Designing a nanobody against acyl carrier protein

The target is a bacterial acyl carrier protein: MRMSIEADLGRFICSEVVPEGGVTRGEALISSGKVDSLGLLQILGYIEQNYGVTLLASGNPKDFESIHTLSAAILRARTRSV

The starting binder is a 122-residue nanobody: QVQLVESGGGLVQAGGSLRLSCAASGLTISNYVMGWFRQAPGKEREFVAAISRTGLTLYADSVKGRFTISRDNSKNTQYLQMNSLKPEDTAVYYCAARGRRPGGSGGVAYYWGQGTQVTVSS

Predicted complex (target, then binder):
Amino acid sequence: MRMSIEADLGRFICSEVVPEGGVTRGEALISSGKVDSLGLLQILGYIEQNYGVTLLASGNPKDFESIHTLSAAILRARTRSV
Amino acid sequence: QVQLVESGGGLVQAGGSLRLSCAASGLTISNYVMGWFRQAPGKEREFVAAISRTGLTLYADSVKGRFTISRDNSKNTQYLQMNSLKPEDTAVYYCAARGRRPGGSGGVAYYWGQGTQVTVSS
Repeated sequence: MRMSIEADLGRFICSEVVPEGGVTRGEALISSGKVDSLGLLQILGYIEQNYGVTLLASGNPKDFESIHTLSAAILRARTRSV
Repeated sequence: QVQLVESGGGLVQAGGSLRLSCAASGLTISNYVMGWFRQAPGKEREFVAAISRTGLTLYADSVKGRFTISRDNSKNTQYLQMNSLKPEDTAVYYCAARGRRPGGSGGVAYYWGQGTQVTVSS
């Protein structure tokens, strides 16, 4: 009974990063203006703390477009690390 | 009452270095994402660098490799070390903090300093 990565990120982002209005799984985070650079760093810090991956090291900005792409990037990084 | 105070700006020749400081009061910086923004005359304010609560850093492409953000939680102060300065770096530099309001009332807010001028002459 594990919360999916997408569900967990959605919960965190809606409560701690974008508390007004919420965000859907496919919705653009940065280009919509809902998440700026400091908001992005809140998200990436949470990911590092809770999933043990540092997505900035990959250098692919497309990974940050949505909750969905962030989740896929986490999965890829975890399968590479063991 | 939250206050962010920048210092360390000034006039410097191209290729030179400066270290900016931002001393915080009314919030504990270890609980916040801290950052630096800058604004040149006639331009919009732009992101420069940020550091997460856990020390993860993010830089604008234009400053990567030249600027370093850091924090000293014991002094409640963040820093921006600026090396290899260029005339294009001339701007007012603003300290920023993002996180929950002090006092437990819930919402997420931005806090801003008043800015410090950096002028890079060629």

The site is largely helical. The target's Leu38, Leu41, Leu44 and Leu56 offer a hydrophobic surface, accompanied by polar Glu16 and Gln42 and the loop residues Pro19 and Asp36. The nanobody meets it with all three CDR loops and the framework residues Phe37 and Phe47. Numbering runs sequentially along each chain, not by an antibody scheme.

All structures and binding effects here are computed predictions, not measurements. Each design is compared with the parent sequence, meaning the best one so far.

The first design carries Leu58→Val in CDR2 and is predicted to impair binding. Leu58 rests against the target's Ser37, Leu41 and Leu56. Valine is shorter and may not reach them, though the model offers no reliable complex in which to check. The parent sequence stays.

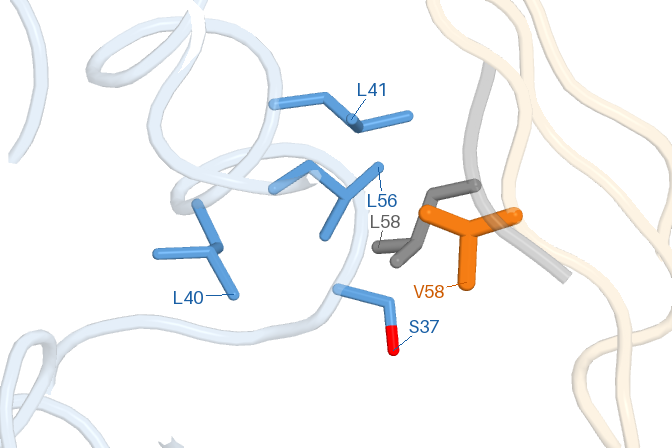
Leu58→Val near target Ser37, Leu41 and Leu56, with the old side chain gray, the new one orange and target residues blue. These views use one predicted model apiece and draw its polar contacts as dashes; the text goes by what most predictions agree on, which may be fewer bonds.

Next, Val33→Met and Gly35→Lys in CDR1 come with Tyr110→Met in CDR3, and are predicted to impair binding severely. Val33 lies against target Leu38, Leu41 and Gln42, while Gly35 grazes Leu38. Lysine may force bulk and charge into this greasy spot, and methionine cannot reproduce Tyr110's hydroxyl hydrogen bond to target Asp36. The design is discarded.

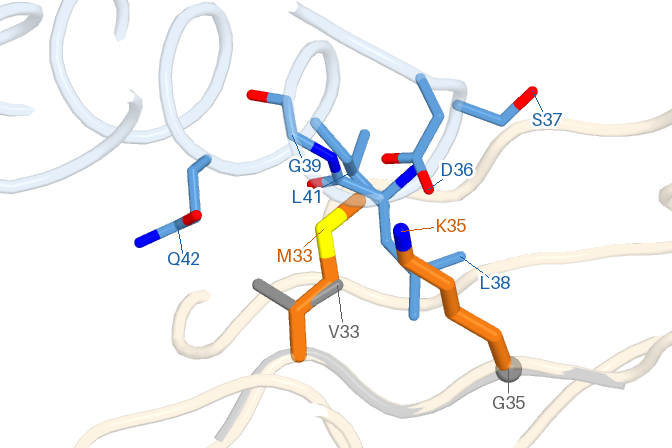
Val33→Met and Gly35→Lys, laid onto the parent pose near target Leu38, Leu41 and Gln42.

Combining Leu56→Gln, Arg98→Leu and Arg100→Lys is also predicted to impair binding greatly. The binder's Leu56 nestles against target Leu41, Leu44 and Leu56, an unpromising setting for an amide. In CDR3, Arg98 hydrogen-bonds to the target's Val17 backbone and Gln42, which a leucine side chain cannot do. Lysine keeps the charge of Arg100, but perhaps not its links to target Ser15 and Glu16. None is retained.

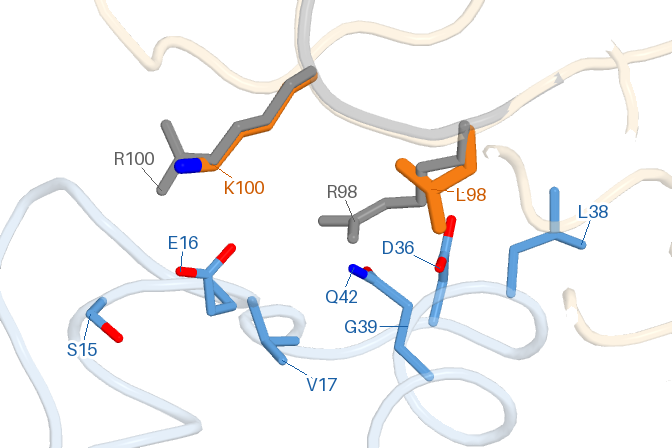
Arg98→Leu and Arg100→Lys, laid onto the parent pose near target Ser15, Glu16, Val17 and Gln42.

With Gly35→Ala, Ile51→Ser, Ser52→Thr and Val108→Thr, the prediction is sharply impaired binding. The binder's Ser52 contacts target Leu41, which Ile51 only brushes, and Val108 leans on target Glu16 and Pro19. Added methyl groups at 35 and 52 could crowd the interface, while serine at 51 could loosen the nanobody's core. The causes cannot be separated, and the design is dropped.

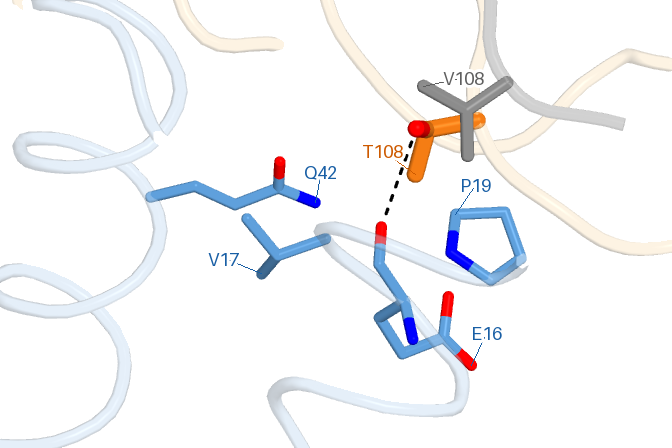
Val108→Thr beside target Glu16 and Pro19.

Val33→Arg, Leu56→Ile, Leu58→Val and Arg98→Lys together are predicted to impair binding heavily. Val58 was already unfavorable alone. Here the binder also places a charge where Val33 meets the target's leucines, and lysine at 98 lacks the broad guanidinium group that can bridge several hydrogen-bond partners. The parent sequence is unchanged.

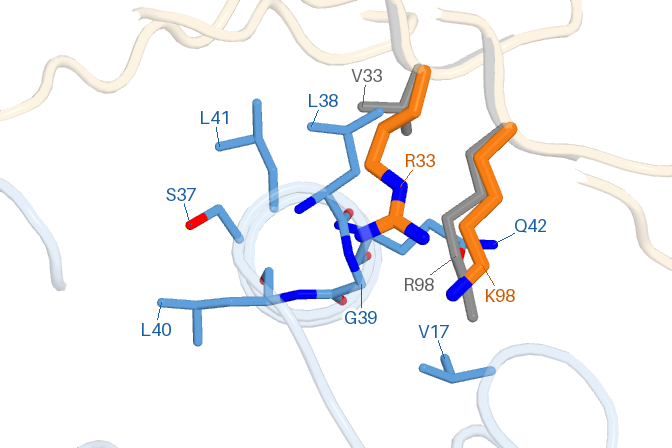
Arg98→Lys and Val33→Arg, laid onto the parent pose near target Val17, Leu38, Leu41 and Gln42.

A design with Leu58→Met, Gly106→Met, Gly107→Ser and Val108→Ile is predicted to improve binding. Met58 preserves the contacts with target Ser37, Leu41 and Leu56. In CDR3, Ile108 stays on target Pro19 but leaves Glu16, Met106 just reaches Pro19, and Ser107 has no lasting contact. More nonpolar cover for the proline, or a less floppy loop with fewer glycines, could help, but no mutation is isolated. All four enter the parent sequence.

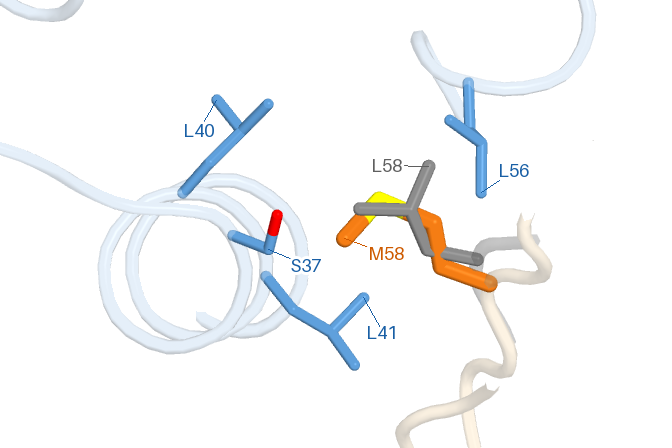
Leu58→Met among target Ser37, Leu41 and Leu56.

On its own, Val33→Phe is predicted to impair binding severely. Valine fits against target Leu38, Leu41 and Gln42. Phenylalanine is also hydrophobic but much larger, so the likely difficulty is room for the ring in this parent's arrangement. Val33 stays.

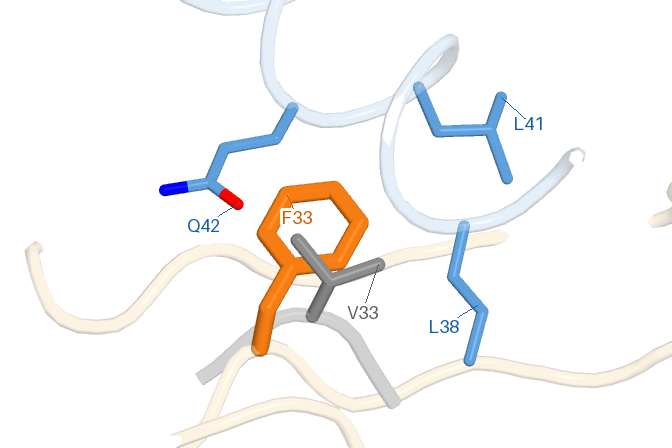
Val33→Phe beside target Leu38, Leu41 and Gln42.

The set Thr54→Ala, Leu56→Thr, Arg98→Met and Arg100→Ser is predicted to impair binding greatly. Thr54 only skims the target, but threonine at 56 offers the target's leucines less nonpolar surface. In this parent, Arg98 also forms a salt bridge with target Asp36, and Arg100 has one with Glu16. Removing both charges plausibly costs much, and the design is set aside.

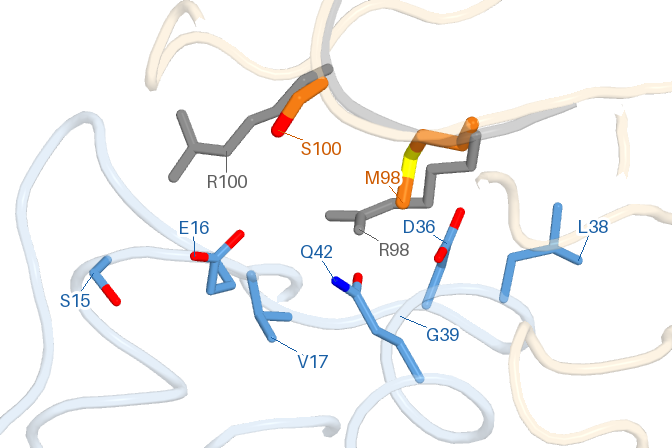
Arg98→Met and Arg100→Ser, laid onto the parent pose near target Glu16, Val17, Asp36 and Gln42.

Leu56→Phe, Met58→Leu and Tyr110→Asn bring a large predicted impairment of binding. Position 58 merely reverts, while the ring at 56 must find space around target Leu41, Leu44 and Leu56. Asparagine may miss Tyr110's contacts with target Asp36 and Leu38. No dependable pose emerges to tell these possibilities apart, and the parent sequence stands.

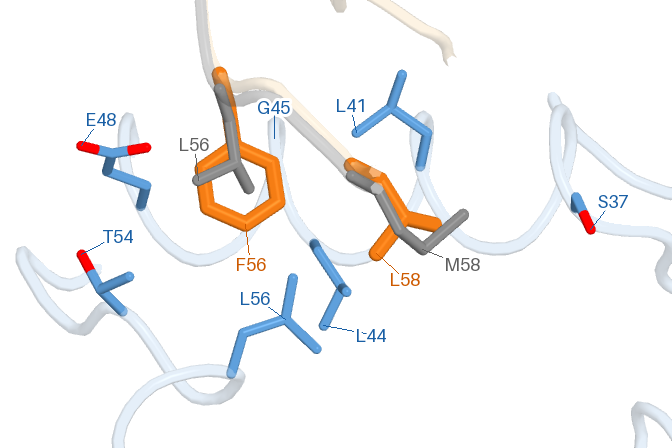
Leu56→Phe and Met58→Leu near target Ser37, Leu41, Leu44 and Leu56.

Binding is predicted to be strongly impaired by Gly35→Ser, Ala50→Gly, Ile51→Val and Arg98→Tyr. Glycine removes the methyl group that Ala50 sets against target Leu38, and serine adds a polar group near that same leucine. Tyrosine at 98 cannot supply the charge that pairs with target Asp36. These mutations are left behind.

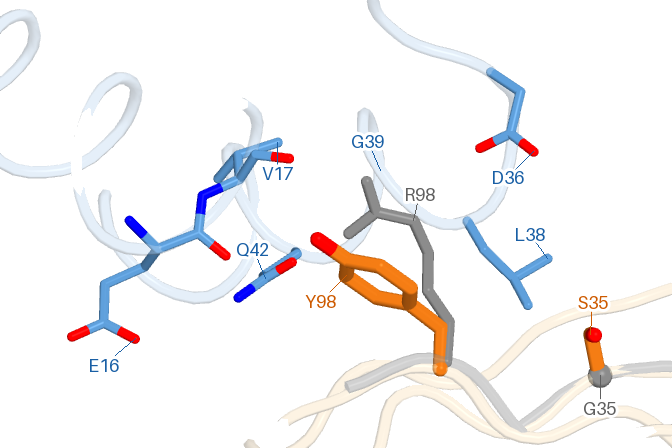
Arg98→Tyr and Gly35→Ser, laid onto the parent pose near target Val17, Asp36, Leu38 and Gln42.

Another design joins Leu56→Ile, Thr57→Trp, Ile108→Lys and Tyr110→Phe, and is predicted to impair binding badly. Tryptophan adds bulk where Thr57 scarcely meets the target's Leu56, and lysine replaces a nonpolar partner of target Pro19. Phe110 keeps the ring but lacks the hydroxyl that bonds to target Asp36. Any of these could contribute, and none is kept.

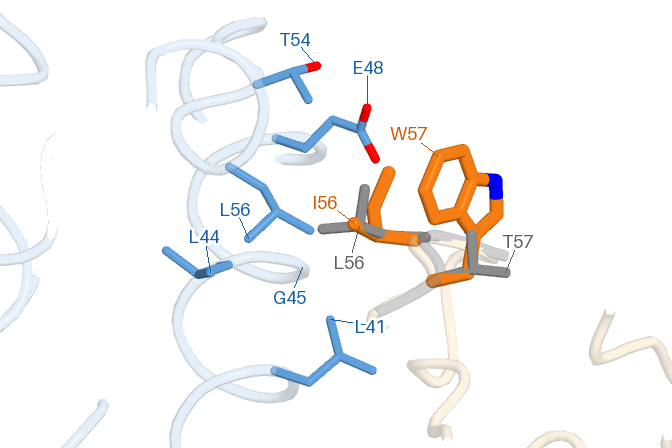
Leu56→Ile and Thr57→Trp, laid onto the parent pose near target Leu41, Leu44 and Leu56.

Val33→Phe, Leu56→Phe and Gly104→Ser, made together, are predicted to improve binding. The nanobody shifts on the target. Phe33 keeps valine's partners, but Phe56 leaves the leucines to lie along target Gly45, Glu48 and Gln49, where glycine's lack of a side chain can make room for a ring. The binder's Phe37 gains target Leu41, Phe47 trades target Ser37 and Leu38 for Leu41 and Leu56, and Ala50 loses Leu38. Ser104 makes no persistent contact.

Each phenylalanine appeared earlier in an unfavorable design, Phe33 by itself. The shift may let them fit together, although a contribution from Ser104 cannot be excluded. This becomes the parent sequence.

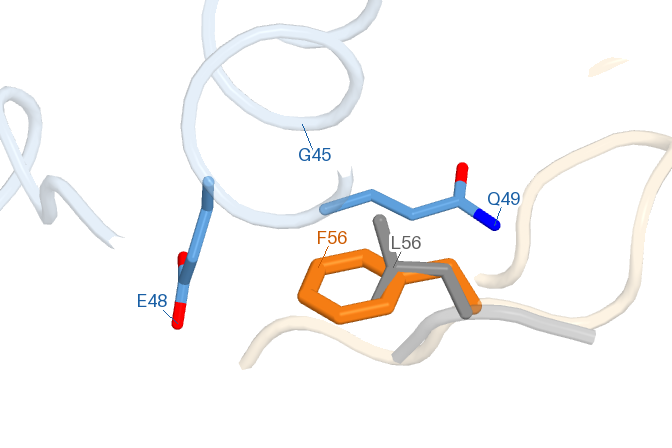
Leu56→Phe beside target Gly45, Glu48 and Gln49, with the old binder laid onto the new pose.

The single mutation Met58→Tyr is predicted to impair binding severely. Since the shift, Met58 has sat against target Leu41, Leu44 and Gly45. A flexible, unbranched chain can mold itself to that surface, whereas a rigid ring with a hydroxyl probably cannot. Methionine remains.

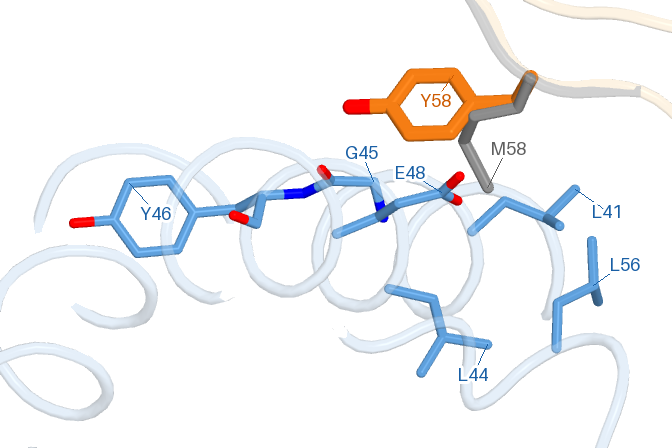
Met58→Tyr, laid onto the parent pose near target Leu41, Leu44 and Gly45.

For Phe56→Val, Met58→Phe, Ser107→Arg and Ile108→Leu, the prediction is greatly impaired binding. Valine would cover less of the target helix than Phe56 does, and position 58 again receives a ring. The other mutations alter a faint contact with target Glu20 and the packing on Pro19. Their shares are unknown, and the parent sequence is retained.

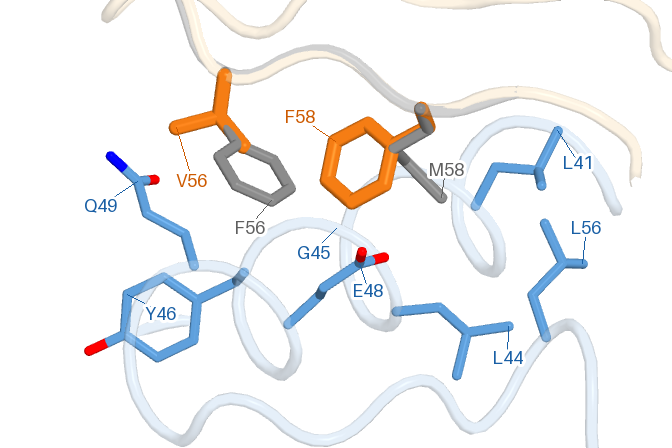
Met58→Phe and Phe56→Val, laid onto the parent pose near target Leu41, Gly45, Glu48 and Gln49.

Thr54→Ile, Phe56→Pro, Arg98→His and Arg100→Tyr are likewise predicted to impair binding severely. Proline removes the ring lying over target Gly45 and may distort CDR2. Histidine, short and mostly neutral, is unlikely to span target Val17, Asp36 and Gln42 as Arg98 does. Tyrosine may also forfeit Arg100's bond to the target's Ser15 backbone. The design is not adopted.

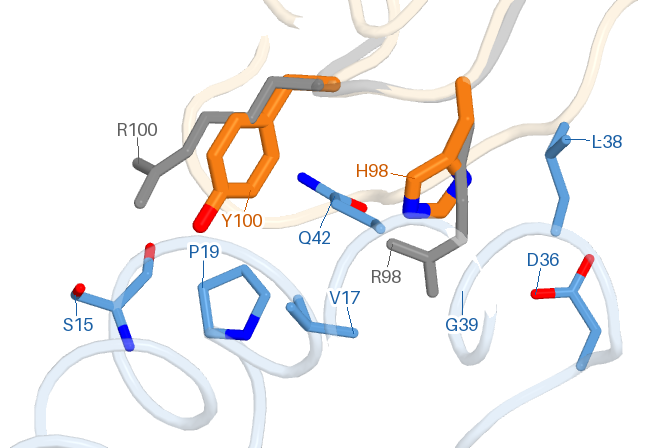
Arg98→His and Arg100→Tyr, laid onto the parent pose near target Ser15, Val17, Asp36 and Gln42.

Tyr110→Ser, tested alone, is predicted to improve binding. In the shifted pose, Tyr110 presses against target Asp36 without its earlier hydrogen bond. Serine restores that bond, and the binder's Ala96 gains contact with target Leu38. A hydroxyl on a shorter side chain seems to suit the new spacing, so Ser110 is kept.

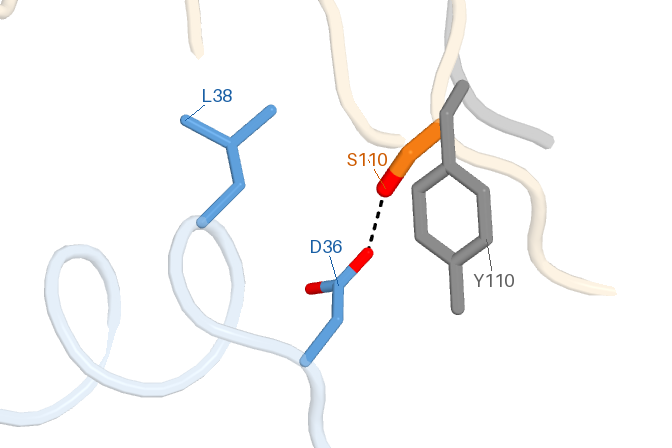
Tyr110→Ser beside target Asp36 and Leu38.

This last design is the best overall, with a confidently modelled interface and much better predicted binding than the start. It carries Val33→Phe, Leu56→Phe, Leu58→Met, Gly104→Ser, Gly106→Met, Gly107→Ser, Val108→Ile and Tyr110→Ser.

Its sequence is: QVQLVESGGGLVQAGGSLRLSCAASGLTISNYFMGWFRQAPGKEREFVAAISRTGFTMYADSVKGRFTISRDNSKNTQYLQMNSLKPEDTAVYYCAARGRRPGSSMSIASYWGQGTQVTVSS

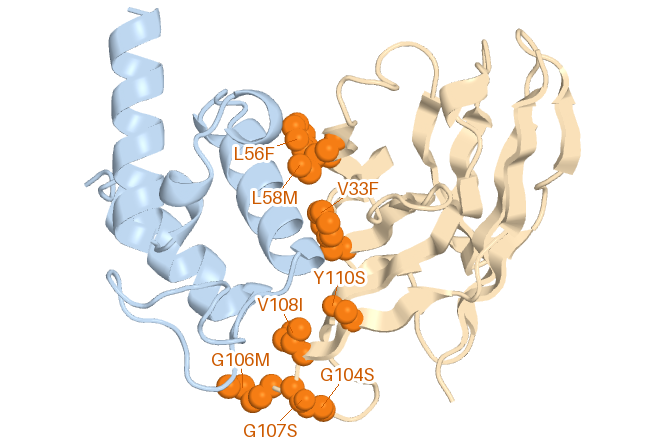
The final complex, with the target pale blue, the binder pale orange and side chains that differ from the start as orange spheres.

The predictions favor a binder that covers the target's Leu38, Leu41, Leu44 and Leu56 with nonpolar side chains, supplied here by Phe33, Phe37, Phe47, Met58 and Ala96. Binder Phe56 extends that cover along target Gly45, Glu48 and Gln49, while Met106 and Ile108 meet target Pro19. The rings at 33 and 56 are favored as a pair, with Ser104, in the shifted pose.

The target's polar groups call for positive charges and hydrogen-bond donors. Binder Arg98 links target Val17, Asp36 and Gln42, Arg100 holds the Ser15 backbone, Arg53 pairs with Glu16, and a small hydroxyl at 110 reaches Asp36.

At binder position 58, the predictions argue against valine in the starting pose and tyrosine in the shifted one. They also discourage replacing Arg98 or Arg100, enlarging Gly35, or placing charges against the target's leucines, though those mutations were only tried in combinations.